Target, a bacterial DUF2442 domain-containing protein: MQAYRYNSPVGTFTIKQVGHCRYELWIKDELLGVYENAESAAKDVATFDTNHVKWDRFENQLDNYPNDLSDWTEVKEESPRY

Starting minibinder: SNEELLEREDRRFIEALAEKVRRKLERLKRSGSPERVEFYFRAHDGVIILKPNASKEEKARVRRVLVNKVREIVPSPKLIRLLERLLREILQ

Predicted structure:
């Protein structure tokens, strides 16, 4: 299962694959949304559209923020069989 | 002044937040398969999932959760009332 991480001023964002076409976006231990692909989750972070208001309030105020999934760090997790 | 700049930035944030909520609702209504794109709000006692067929009560709870989150970082009561009006229009 794929996972992606990005360290931000408000904590570590994680995108975790939890099933076929099912990805979760997290900030620390808080779930922010569920997506069909990792790219869509990364886009919401890049456009400050996460409903984590402390992150979203940073829109137009940060010099460094991820533009898309390529700015995240991919972590390979062993896929459990079901 | 510094206070005027902060209030303008807070107003911009509130207007952008409301517009983003509007766009997500439109996306949910168009998707036809909303189970794969979910919109979450963290409430005091749990996570609220906004679905395309959400009831008026669910929409009102989402509105209250968003307003409460923004109140923690936007001190102006006038701007909070603005947010409440915008979200009531969007989430009715």
């Amino acid at each position: 299962m794929q996972a992606y991480r990005y360290n931000s001023p408000v904590g570590t964002f994680t995108i975790k694959q939890v099933g076929h076409c099912r990805y979760e976006l997290w900030i620390k231990d808080e779930l922010l949304g569920v997506y069909e692909n990792a790219e869509s989750a990364a886009k919401d972070v890049a456009t400050f559209d996460t409903n984590h208001v402390k992150w979203d309030r940073f829109e137009n105020q940060l010099d460094n923020y991820p533009n898309d999934l390529s700015d995240w760090t991919e972590v390979k997790e062993e896929s459990p069989r079901y | 002044s510094n206070e005027e700049l902060l209030e303008r930035e807070d107003r911009r944030f509130i207007e952008a937040l409301a517009e983003k909520v509007r766009r997500k609702l439109e996306r949910l209504k168009r998707s036809g398969s909303p189970e794969r794109v979910e919109f979450y709000f963290r409430a005091h006692d749990g996570v609220i999932i906004l679905k395309p067929n959400a009831s008026k009560e669910e929409k009102a709870r989402v509105r209250r959760v968003l307003v409460n989150k923004v109140r923690e970082i936007v001190p102006s009561p006038k701007l909070i009332r603005l947010l409440e009006r915008l979200l009531r229009e969007i989430l009715q």

All structures and binding effects here are computed, not measured.

## Step 1

Q: Binder D10 forms a salt bridge with target R57, and binder R42 rests against target E30. What do D10->Y and R42->N do?

A: The modelled interface deteriorates sharply, and the starting design remains the current lead. No reliable binding pose emerges. Both mutations remove a charge facing its opposite, which may explain the loss.

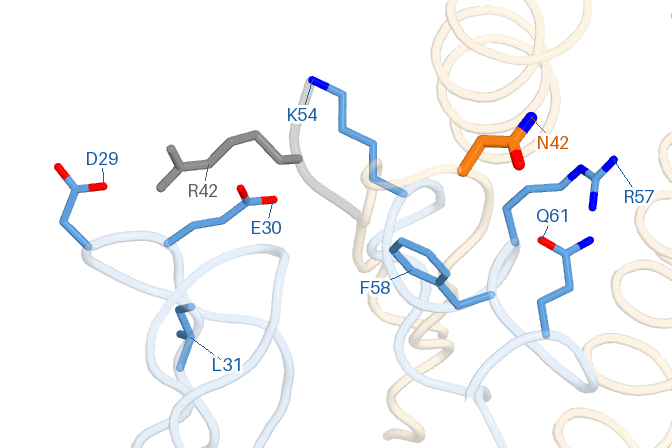
R42->N overlaid near target E30 and L31, with the old side chain gray, the new one orange and target residues blue. The close-ups each come from a single predicted structure, whose polar contacts are dashed; the description keeps to bonds found in a majority of the models.

## Step 2

Q: Binder K20 hydrogen-bonds to the target backbone at T47 and F48, touches D49 and pairs with E59. Binder I73 contacts target V53 and R57. What follows from K20->A and I73->K?

A: The modelled interface deteriorates greatly, leaving the binder's placement uncertain. Alanine cannot supply lysine's polar bonds, and a charge probably suits target V53 poorly.

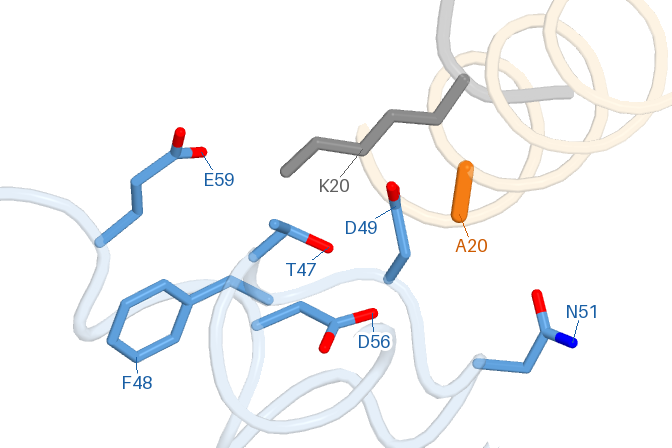
K20->A beside target T47, F48, D49 and E59.

## Step 3

Q: Binder D10 pairs with target R57, while binder F13 lies against target V53, D56 and R57. How do D10->L and F13->H fare?

A: There is a large deterioration, with no dependable pose. Target R57 plausibly favors having both an acidic partner and a nonpolar ring beside it.

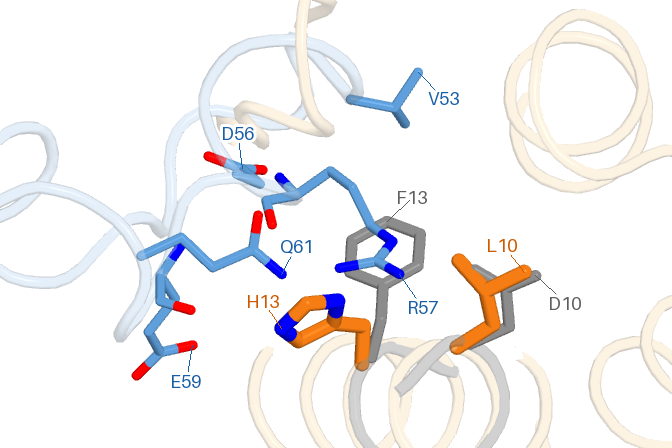
F13->H and D10->L overlaid near target V53, D56 and R57.

## Step 4

Q: Binder K20 bonds to target T47, F48 and E59, and binder Y40 covers target L31 through V34. What happens with K20->Y and Y40->L?

A: The modelled interface deteriorates severely, and docking becomes uncertain. Losing either lysine's charge or tyrosine's broad ring could be responsible.

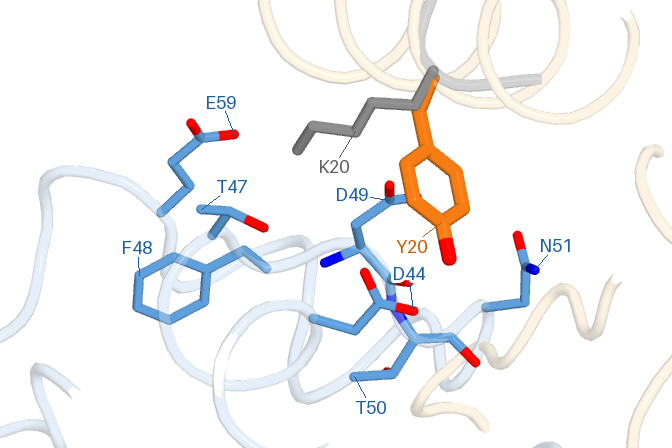
K20->Y overlaid near target T47, F48, D49 and E59.

## Step 5

Q: Binder E38, on the first strand, only grazes target G33 and V34. Binder P75, in a loop, has no lasting target contact. What about E38->Q and P75->S?

A: The modelled interface improves, and both mutations enter the current lead. Q38 rests on target V34 and shares a backbone hydrogen bond with it, while S75 stays out of contact. Binder R27 gains salt bridges to target D44 and D49, and binder F39 meets target Y35. Removing a negative charge may let the strand settle against this acidic surface, though neither mutation is tested alone.

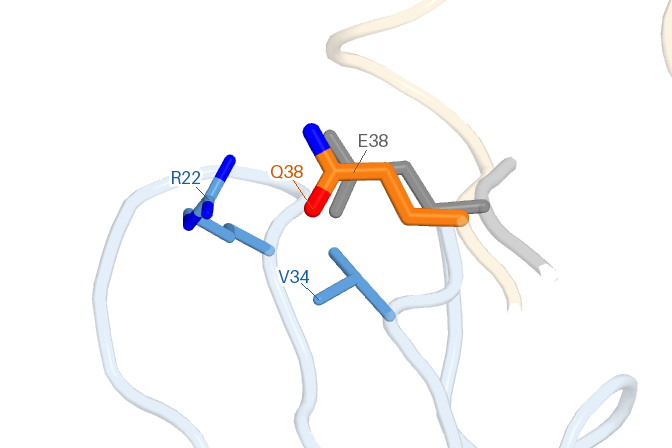
E38->Q beside target R22 and V34.

## Step 6

Q: Binder D10 and R36 form salt bridges with target R57 and E36, respectively. What is the effect of D10->Y and R36->H?

A: Against the current lead, the modelled interface deteriorates greatly. Y10 still touches target R57, and H36 touches target E36 and adds a backbone hydrogen bond. Both salt bridges are gone, however, suggesting that contact cannot replace charge pairing.

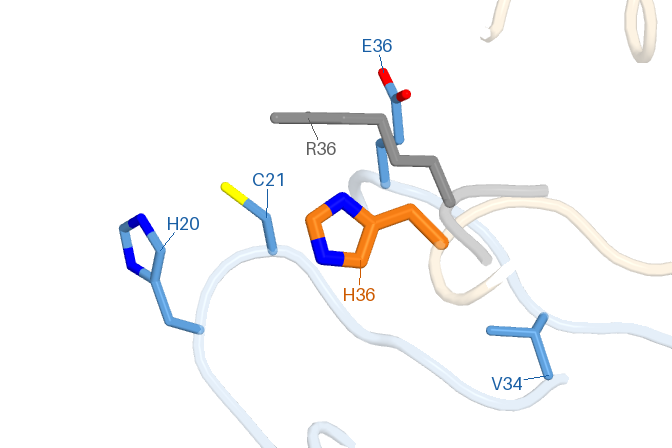
R36->H beside target C21, V34 and E36.

## Step 7

Q: On the binder's first helix, F13 contacts target V53, D56 and R57, and K20 bonds to target F48 and E59. What do F13->L and K20->T bring?

A: A steep deterioration follows, without a credible pose. Leucine lacks the flat aromatic face, and neutral threonine is probably too short to reach lysine's partners.

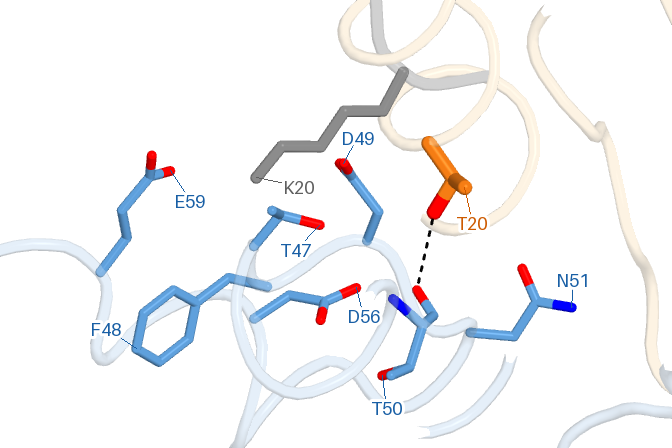
K20->T beside target F48, D49 and E59.

## Step 8

Q: Binder F13 sits on target V53, D56 and R57, and binder Q38 pairs backbones with target V34. How do F13->I and Q38->Y compare?

A: The modelled interface deteriorates badly, and the binder cannot be placed reliably. Branched isoleucine may fit the ring's site poorly, while tyrosine may crowd the strand pairing.

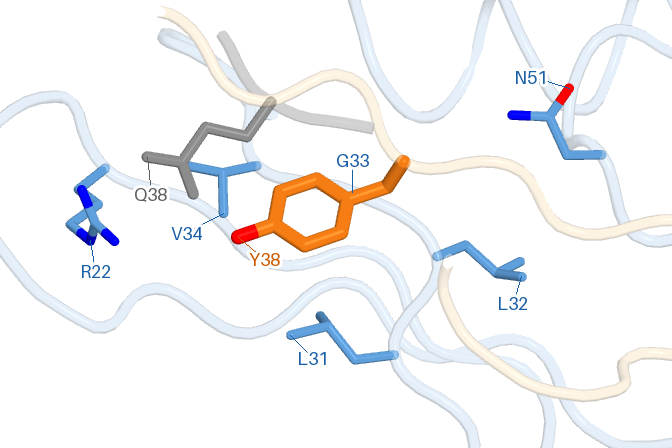
Q38->Y overlaid near target L32, G33 and V34.

## Step 9

Q: Binder R36 pairs with target E36. Binder Y40 spans target L31 through V34, with a backbone hydrogen bond to L32. What comes of R36->E and Y40->A?

A: The result is a large deterioration. The new glutamate leaves target E36, probably repelled, and A40 touches only target L32. Binder R27 also loses both salt bridges, and binder K24 its hydrogen bond to target D49, so the effects extend to the first helix.

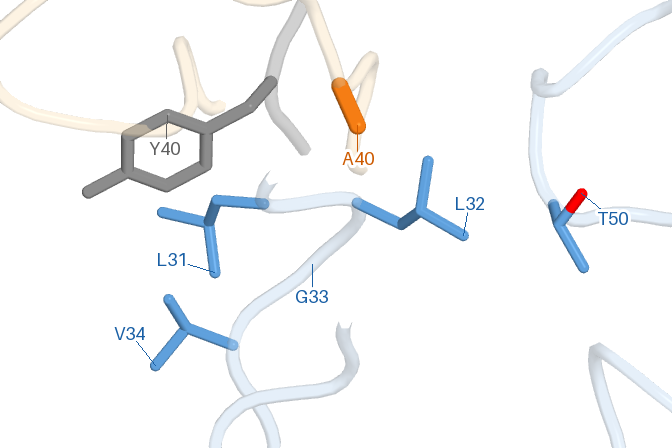
Y40->A beside target L31, L32, G33 and V34.

## Step 10

Q: Binder K20 engages target F48, D49 and E59, while binder F41 leans on target N51. What if K20->M and F41->Q are combined?

A: The modelled interface deteriorates sharply, with no trustworthy pose. Methionine resembles lysine in length but lacks its charged tip, hinting that shape is insufficient, although losing the F41 ring may also matter.

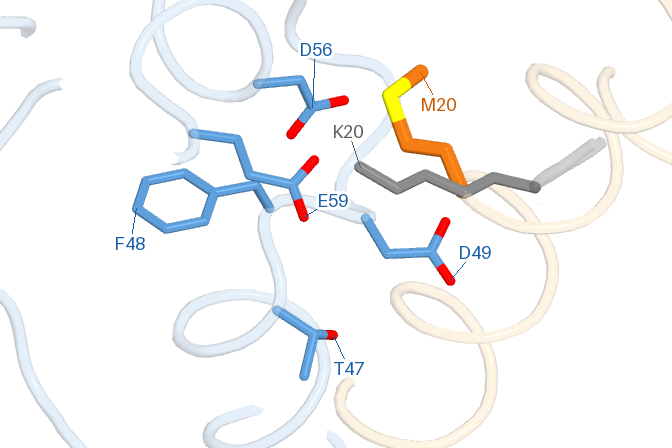
K20->M overlaid near target F48, D49 and E59.

## Step 11

Q: Binder Q38 bonds to the backbone of target V34, while binder P77, in the third helix, has no stable target contact. What do Q38->D and P77->E change?

A: The modelled interface deteriorates greatly. The binder shifts, and neither new residue holds onto the target. Contacts to target L31 and E30 appear, but others to L32, Y35 and E36 vanish. Added negative charge may disrupt the strand pairing.

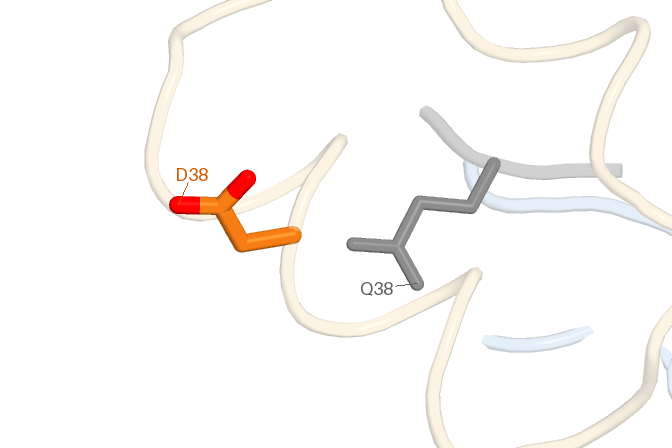
Q38->D, with no target residue near enough to draw.

## Step 12

Q: Binder Q38 lies against target V34, whereas binder N68, in the second helix, has no regular target partner. How about Q38->T and N68->R?

A: The modelled interface deteriorates, though less than in the previous step. Neither new residue keeps a target contact, and binder K24 and R27 lose bonds to the target's D44/D49 patch. Threonine is neutral, so charge alone seems not to explain the preference at position 38.

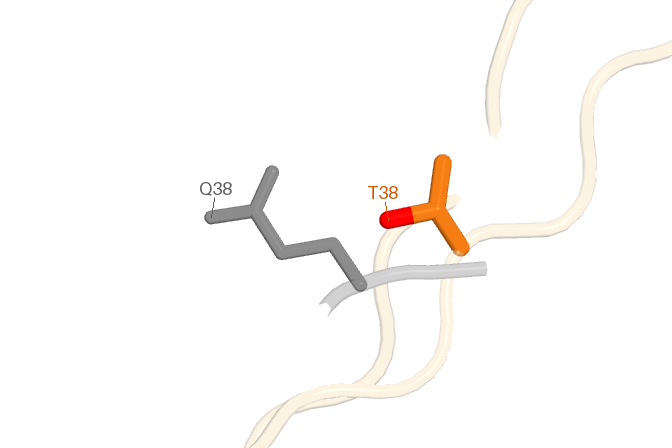
Q38->T, with no target residue within drawing range.

## Step 13

Q: Binder D10 pairs with target R57, and binder K20 with target E59 and the F48 backbone. Where do D10->P and K20->G take the design?

A: The deterioration is severe, and no convincing pose remains. Besides removing both charges, proline and glycine probably destabilize the first helix.

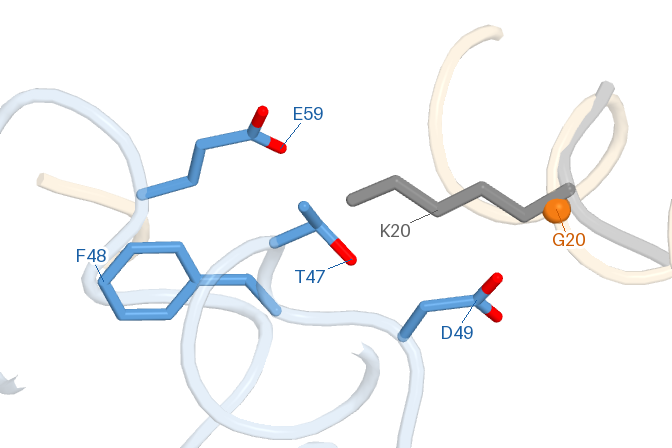
K20->G overlaid near target T47, F48, D49 and E59.

## Step 14

Q: Binder I48, on the second strand, makes no consistent target contact. Binder K69, on the second helix, touches target V53. What results from I48->V and K69->R?

A: The modelled interface improves, and the current lead takes on both mutations. R69 still touches target V53, V48 remains out of contact, and binder Y40 loses its contact with target V34. These contacts do not explain the gain, and neither conservative swap can be credited alone.

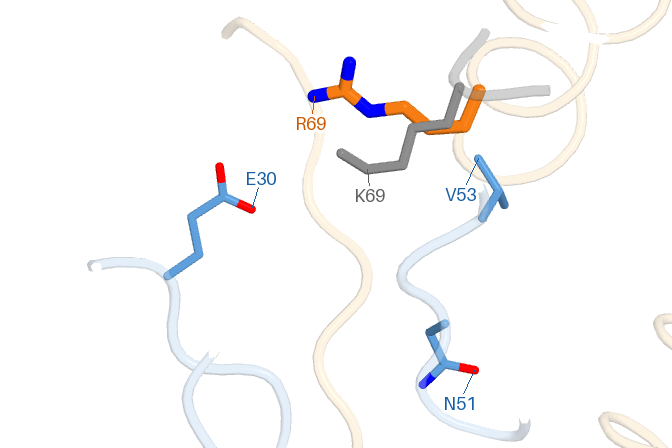
K69->R beside target E30, N51 and V53.

## Step 15

Q: Binder R36 forms a salt bridge with target E36, and binder Y40 lies along target L31, L32 and G33. What do R36->A and Y40->R produce?

A: Relative to the current lead, the modelled interface deteriorates heavily, with no settled pose. Alanine cannot form the salt bridge, and flexible, charged arginine probably suits the leucines less than a ring does.

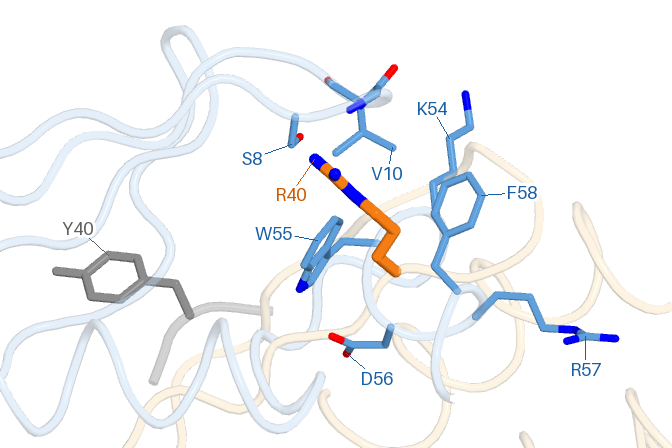
Y40->R overlaid on the earlier pose, with target K54, W55, D56 and R57.

## Step 16

Q: Binder E9 only brushes target R57 and Q61, while binder K20 bonds to target T47, F48 and E59. How do E9->K and K20->L play out?

A: The modelled interface deteriorates steeply, and the pose is unresolved. Leucine cannot make lysine's polar bonds, and K9 may repel target R57.

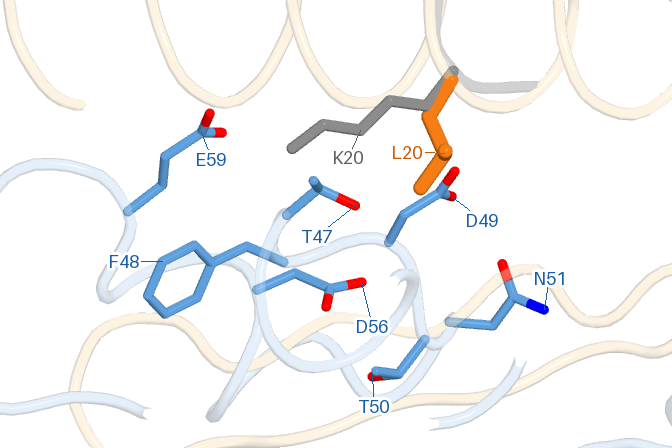
K20->L overlaid near target T47, F48, D49 and E59.

## Step 17

Q: Binder F39 contacts target Y35, and neighboring binder Y40 covers target L31 through G33. What happens with F39->Y and Y40->R?

A: A large deterioration results, despite some new contacts elsewhere. Y39 disengages, and R40 touches target L31 but loses the backbone bond to L32. It also approaches target R22, where like charges probably repel.

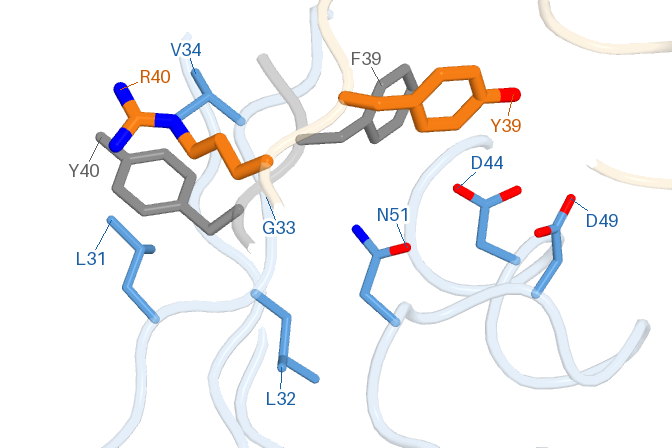
Y40->R and F39->Y beside target L31, L32, G33 and V34.

## Step 18

Q: Binder R36 and F39 meet target E36 and Y35, respectively. What follows from R36->A and F39->Y?

A: The modelled interface deteriorates greatly. The binder moves, A36 loses contact, and Y39 merely skims target L32 and N51. Binder K24 gains a salt bridge to target D44, but binder R27 loses both of its own. The missing charge or the added hydroxyl may unseat the strand.

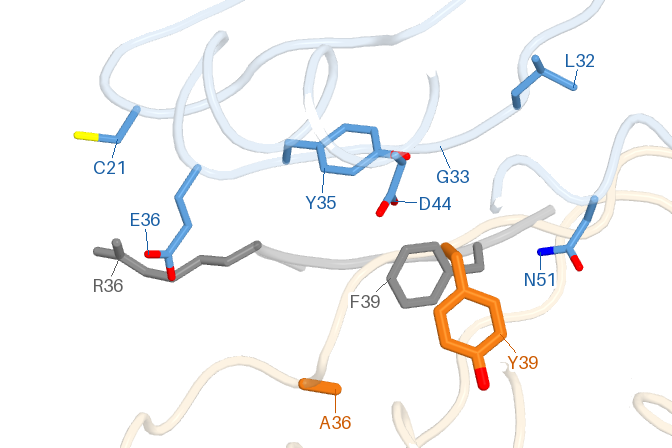
F39->Y and R36->A beside target L32, Y35, E36 and N51.

## Step 19

Q: Binder F13 rests on target V53, D56 and R57, and binder K24 bonds to both the backbone and side chain of target D49. What do F13->I and K24->L do?

A: The modelled interface deteriorates sharply, leaving no reliable placement. Losing an aromatic contact and a charge pair together probably loosens the first helix's hold.

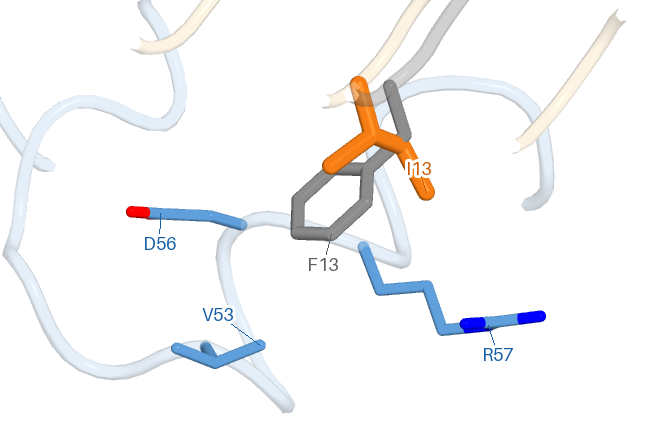
F13->I beside target V53, D56 and R57.

## What the predictions favor

The best design carries E38->Q, I48->V, K69->R and P75->S. Its modelled interface is confidently predicted and greatly improved over the start.

Final sequence: SNEELLEREDRRFIEALAEKVRRKLERLKRSGSPERVQFYFRAHDGVVILKPNASKEEKARVRRVLVNRVREIVSSPKLIRLLERLLREILQ

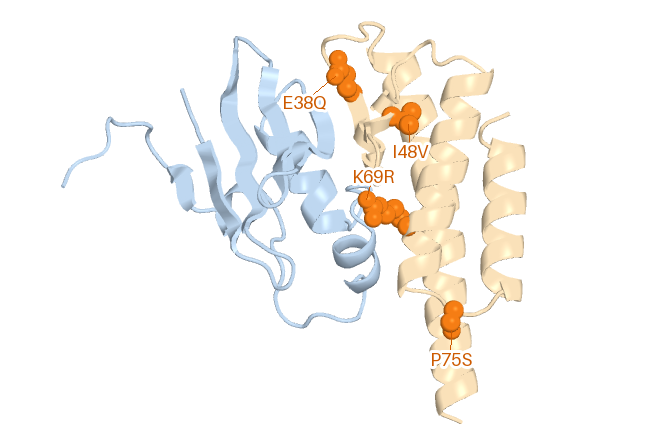
The final complex, with the target pale blue, the binder pale orange and side chains that differ from the start as orange spheres.

Because mutations come in pairs, preferences at single positions are inferences. On the binder's first helix, the predictions favor an acid at 10 for target R57 and phenylalanine at 13 against target V53, D56 and R57. They favor lysine at 20 for target E59 and the T47/F48 backbone, and positive charges at 24 and 27 for the target's D44/D49 patch.

Along the binder's first strand and preceding loop, they favor arginine at 36 for target E36, glutamine at 38 by target V34, phenylalanines at 39 and 41 on target Y35 and N51, and tyrosine at 40 over target L31 through G33. Backbone hydrogen bonds from binder 38 and 40 align this strand, while binder R69 and I73 cover target V53.

The predictions argue against removing the charge pairs, replacing the rings at binder 13, 39 or 40, putting acids at 36 or 38, and placing proline or glycine within the first helix.